Swaps in a helical minibinder against a Ceratobasidium DRBM domain-containing protein

A protein surface that mixes oily side chains with exposed loop backbone poses a chemical problem: a binder gains by shielding nonpolar groups from water, but pays for any polar group it buries without a partner. Here that surface belonged to a DRBM domain-containing protein from Ceratobasidium sp. AG-Ba. All structures and binding effects were evaluated by computation, and none was measured.

Target sequence: MEYKFKPFTNDLTAHAQLQEWANHYHVSLQWNDEPTQTNGITHWTTYPIIQGVSYPGFVGAGGVLKDARAVAAERIINCSSIL

Starting binder, 94 residues: NLEKIKEIYKELKENARRTIENLKIILEYLKELLEIAERNGDEESEERIEKLIRDVYIALFEVKLAFQRMVQEMKKELSGEDREEFEEFIEELR

The starting binder could not be placed reliably on the target. Each design was made from, and compared with, the best sequence up to that point, called the parent sequence.

As a variant of the parent sequence, the design with methionine in place of Leu65 was a weaker predicted binder. The swap put a more flexible nonpolar side chain in the binder's second helix, but neither version had a dependable pose from which to read a cause.

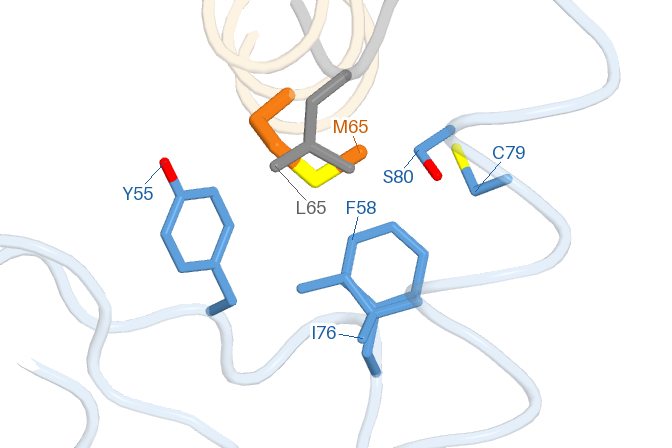
Methionine in place of Leu65, with the old side chain gray, the new one orange, and target Tyr55, Phe58, Ile76, Cys79 and Ser80 blue. The close-ups each come from a single predicted structure, whose polar contacts are dashed; the text goes by what most predictions agree on, which may be fewer bonds.

Aspartate in place of Phe61, in the same helix, yielded a looser binder in the model. A small charged group replaced an aromatic ring, and the docking remained uncertain.

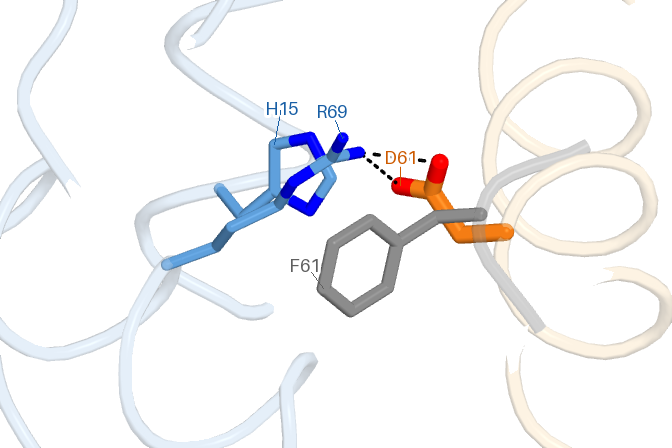
Aspartate in place of Phe61, with target His15 and Arg69 and the old binder laid onto the new pose.

With leucine in place of Phe61, the binder was predicted to underperform the parent sequence. Keeping the position nonpolar was not enough, which hinted that the ring's size or shape mattered, though no trustworthy pose supported this.

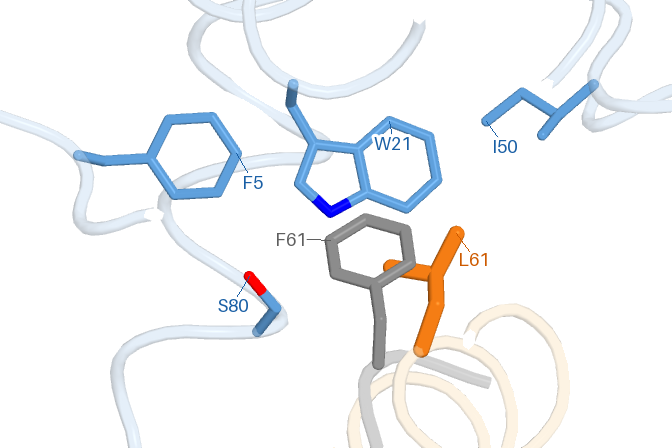
Leucine in place of Phe61, with target Phe5, Trp21, Ile50 and Ser80.

After alanine was put in place of Arg54, the binder was expected to bind more loosely. The second helix lost a long, positive side chain, and the complex was still too uncertain to interpret.

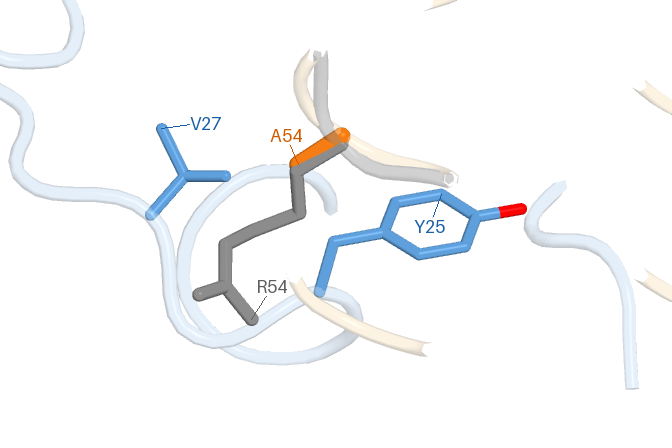
Alanine in place of Arg54, with target Tyr25 and Val27 and the old binder laid onto the new pose.

The design with lysine in place of Tyr57 and tyrosine in place of both Leu65 and Phe67 was a weaker predicted binder. All three swaps made the second helix more polar, but no settled pose emerged and none could be singled out. The starting sequence remained the parent.

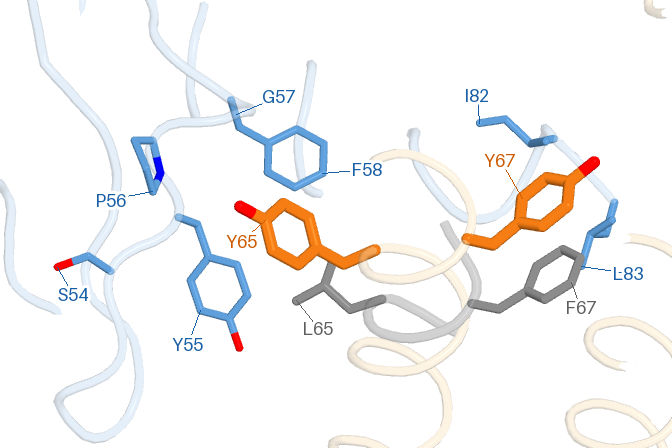
Tyrosine in place of Leu65 and Phe67, with target Ser54 through Phe58, Ile82 and Leu83.

Isoleucine in place of Glu62 yielded a far tighter predicted binder, which became the parent sequence. The binder now had a defined pose, although Ile62, in the second helix, only grazed target Ile50, Gln51 and Tyr55. So little contact could hardly explain the gain. More plausibly, removing a carboxylate that was costly to pull out of water let neighboring Phe61 and Leu65 settle against the target.

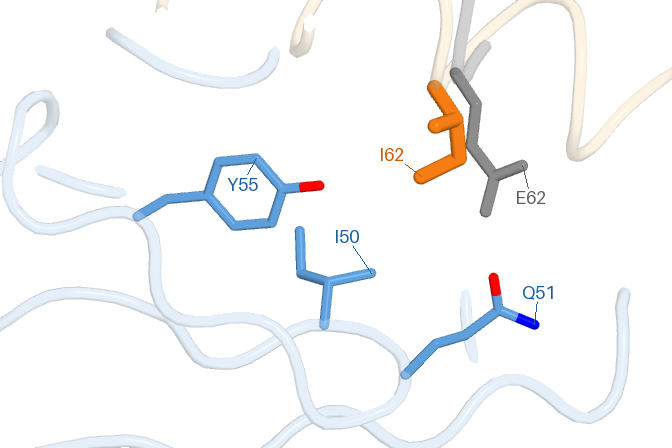
Isoleucine in place of Glu62, with target Ile50, Gln51 and Tyr55.

With alanine in place of Lys13 and methionine in place of Arg17, the binder was predicted to fall far short of the parent sequence. From the first helix, Lys13 had hydrogen-bonded to the backbone of target Ile82 and rested on Leu83, while Arg17 had bonded to the backbone of Leu83. Ala13 made no lasting contact, Met17 only brushed Leu83, and binder Phe67 left Ile82. The pair of swaps seemed to loosen the hold on the target's C-terminal tail.

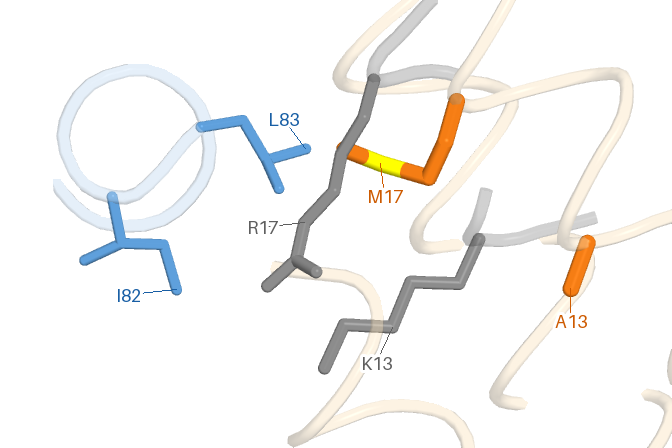
Alanine in place of Lys13 and methionine in place of Arg17, with target Ile82 and Leu83.

After asparagine was put in place of Leu65, the binder was expected to bind far more loosely. Leucine had nestled among target Tyr55, Phe58, Ile76 and Cys79. Asparagine kept the aromatic neighbors and hydrogen-bonded to the backbone of target Gly57, but lost Ile76 and Cys79. The pose shifted, and binder Lys13 and Arg17 lost their bonds to the tail. A polar amide was apparently a poor filling for this oily pocket.

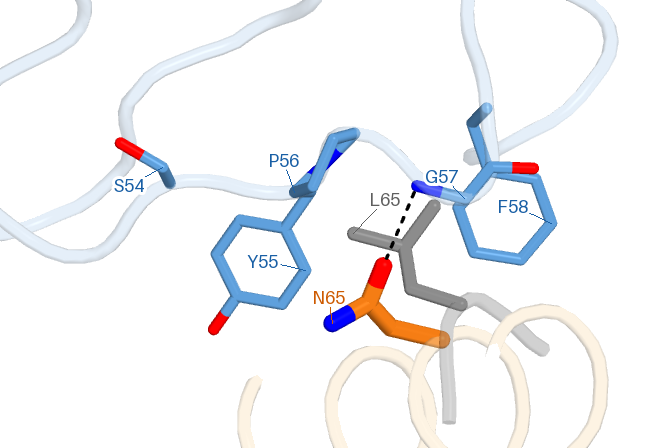
Asparagine in place of Leu65, with target Ser54 through Phe58 and the old binder laid onto the new pose.

The design with threonine in place of Lys64 was a much weaker predicted binder. Lysine, in the second helix, had lain against target Ser80 and Leu83, and threonine kept these and added Cys79, so its own contacts did not explain the drop. Elsewhere, binder Lys13 lost Leu83 and Arg94 lost Ile82. A short, beta-branched residue may have suited this helical position poorly.

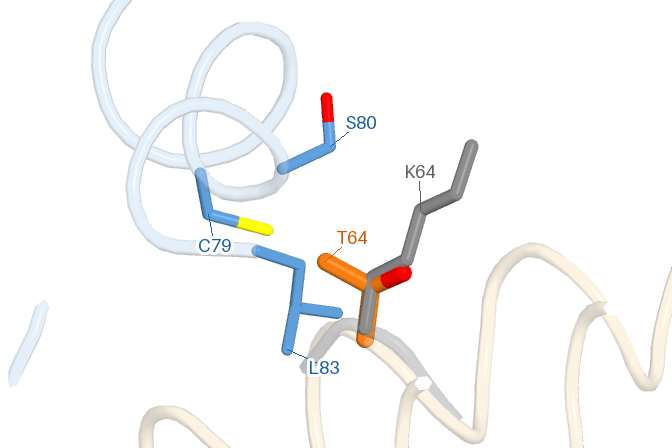
Threonine in place of Lys64, with target Cys79, Ser80 and Leu83.

Tyrosine in place of Leu65, this time alone, yielded a far looser binder in the model. Where leucine had fitted between the target's Tyr55 loop and Ile76 helix, tyrosine left no reliable pose at all. Its rigid, hydroxyl-tipped ring was probably too large for the space.

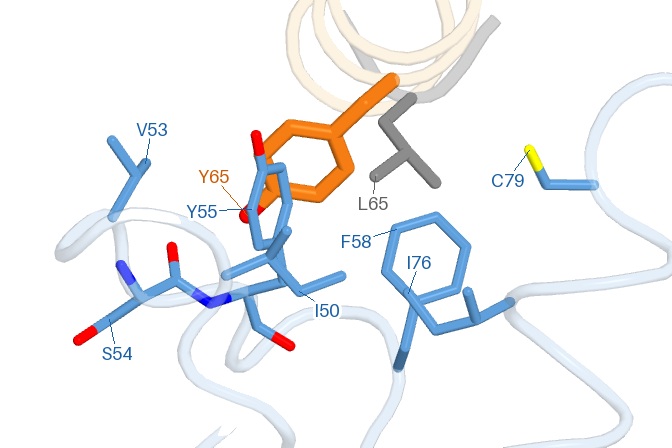
Tyrosine in place of Leu65, laid onto the earlier design's pose, with target residues including Tyr55, Phe58, Ile76 and Cys79.

With methionine in place of Leu65, now alongside Ile62, the binder was again predicted to underperform the parent sequence. Methionine kept target Tyr55, Phe58 and Ile76 and traded Cys79 for Ile50. The loss was smaller than with asparagine or tyrosine, suggesting that the pocket preferred an aliphatic side chain and that leucine's compact, branched shape fitted best.

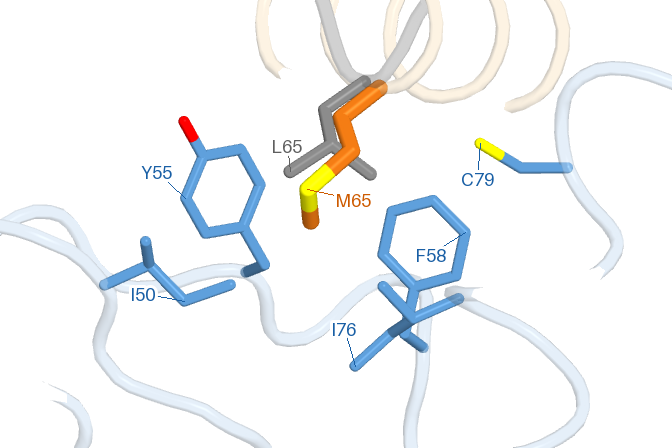
Methionine in place of Leu65, with target Ile50, Tyr55, Phe58, Ile76 and Cys79.

After leucine was put in place of Lys13, glutamate in place of Arg17 and tryptophan in place of Phe67, the binder was expected to bind far more loosely. Leu13 barely reached target Leu83, Glu17 had no steady partner, and Trp67 lost the contacts phenylalanine had made with Ile82 and Leu83. The target's chain ends at Leu83, so its terminal carboxylate may favor positive neighbors over glutamate, though the three swaps could not be separated.

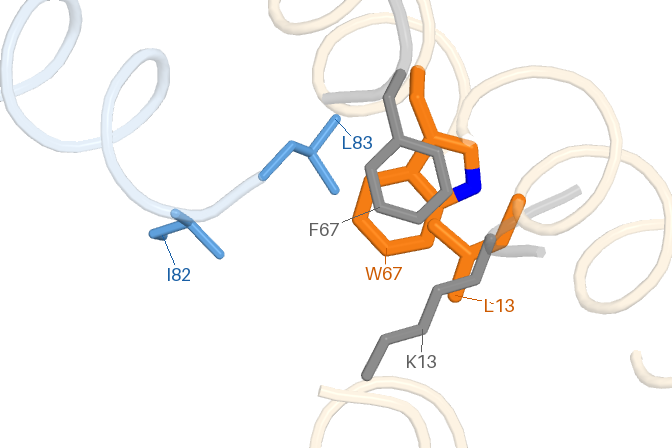
Leucine in place of Lys13 and tryptophan in place of Phe67, with target Ile82 and Leu83.

The design with valine in place of Ile58 and glutamine in place of Lys64 was a stronger predicted binder, and both swaps entered the parent sequence. Valine, in the second helix, sat against target Tyr25 and Val27 as isoleucine had. Glutamine kept Ser80 and Leu83, added Ser81 and hydrogen-bonded to the backbone of Leu83. Binder Ile20 also gained Leu83, and Phe61 gained Ser80. Lys13 and Arg17 lost their backbone bonds, so those particular bonds appeared dispensable when the tail was held another way. Neither swap was tested alone.

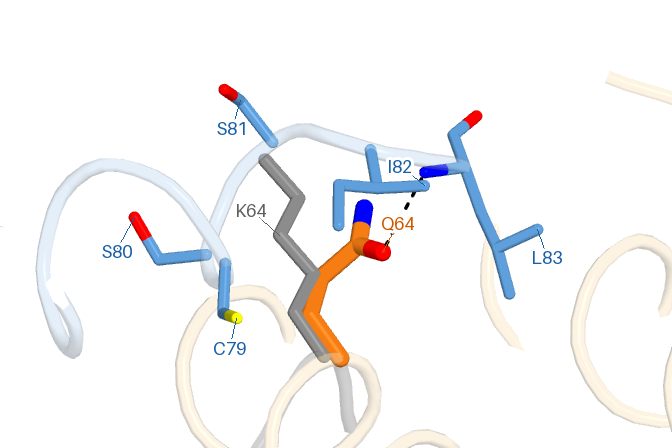
Glutamine in place of Lys64, with target Cys79 through Leu83.

Threonine in place of Glu32, arginine in place of Gln64 and glutamine in place of Ala66 together yielded a tighter predicted binder, the new parent sequence. Position 32, in the first helix, made no steady contact either way. Arg64 lay against target Ser80 and Ile82, moving the backbone hydrogen bond from Leu83 to Ile82. Gln66 bonded to target Tyr55, where alanine had had no steady partner, and the unchanged binder Gln72 now bonded to the backbone of target Gly57 and touched Phe58. Polar contacts around the nonpolar center may have helped, but the credit belonged to the set.

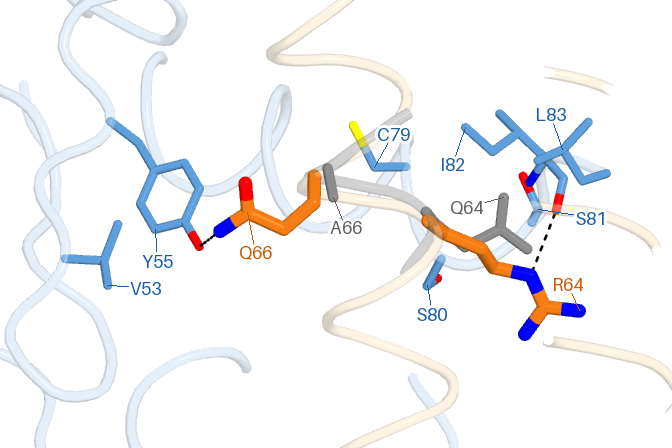
Arginine in place of Gln64 and glutamine in place of Ala66, with target Val53, Tyr55 and Cys79 through Leu83.

With leucine in place of Phe61 and phenylalanine in place of Leu65, the binder was predicted to lag far behind the parent sequence. Phe61 had covered target Phe5, Trp21, Ile76 and Ser80, and leucine lost Ser80. Phe65 touched target Gly57 and Phe58, giving up Tyr55, Ile76 and Cys79. The exchange preserved composition, which suggested that each site needed its own shape.

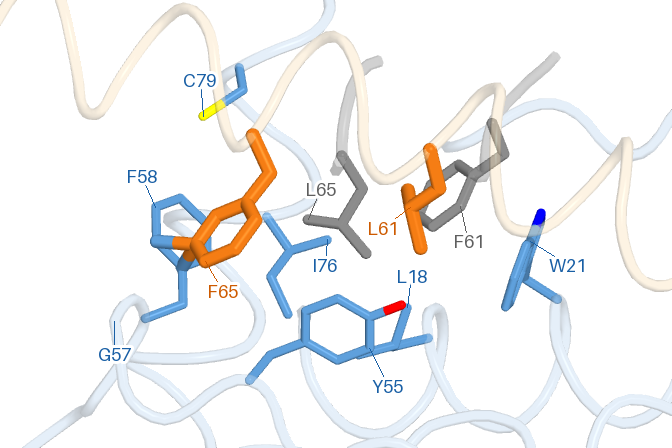
Leucine in place of Phe61 and phenylalanine in place of Leu65, with target residues including Trp21, Tyr55, Phe58, Ile76 and Cys79.

After asparagine was put in place of Phe61 and tryptophan in place of Gln68, the binder was expected to bind far more loosely. Asn61 retained only target Trp21. Trp68, further along the helix, kept glutamine's contacts with target Cys79 and Ile82 and added hydrogen bonds to their backbone, but lost Phe58. Binder Arg64 also let go of Ile82. Losing the ring at 61 was a plausible cause, in line with the earlier swaps there, though tryptophan may have contributed.

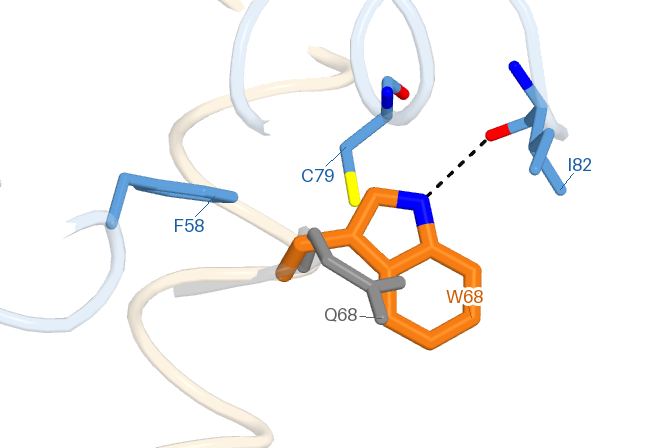
Tryptophan in place of Gln68, with target Phe58, Cys79 and Ile82.

The best design overall carried Thr32, Val58, Ile62, Arg64 and Gln66. It had a confidently modelled interface and was predicted to bind far better than the start.

Final sequence: NLEKIKEIYKELKENARRTIENLKIILEYLKTLLEIAERNGDEESEERIEKLIRDVYVALFIVRLQFQRMVQEMKKELSGEDREEFEEFIEELR

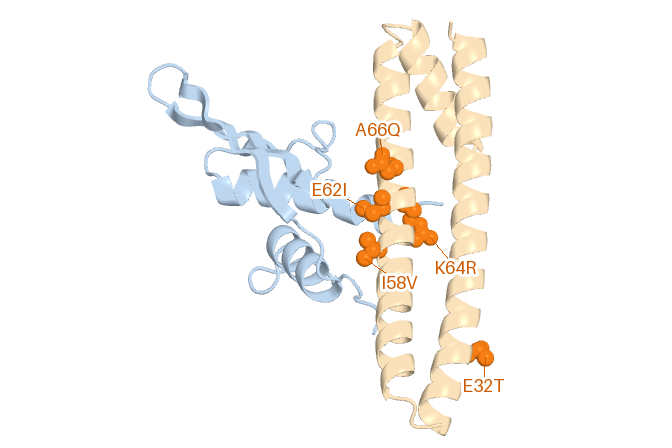
The final complex, with the target pale blue, the binder pale orange and side chains that differ from the start as orange spheres.

The predictions favored a binder whose second helix carried most of the interface, with an aromatic Phe61 against target Phe5, Trp21, Ile76 and Ser80, and an aliphatic Leu65 among Tyr55, Phe58, Ile76 and Cys79. Beside them, they favored uncharged isoleucine at 62 and a small branched residue at 58, which joined binder Arg54 and Tyr57 around target Tyr25. At the rim, the best design used long polar side chains: Arg64 for the tail's backbone, Gln66 for Tyr55 and Gln72 for Gly57, with Gln68 lying across Phe58, Cys79 and Ile82. Binder Lys13, Arg17, Ile20 and Phe67 enclosed target Leu83. The predictions disfavored glutamate at 62, smaller or polar residues at 61, polar or aromatic residues at 65, threonine at 64, alanine at 54 in the starting sequence, and designs that removed the positive charges at both 13 and 17.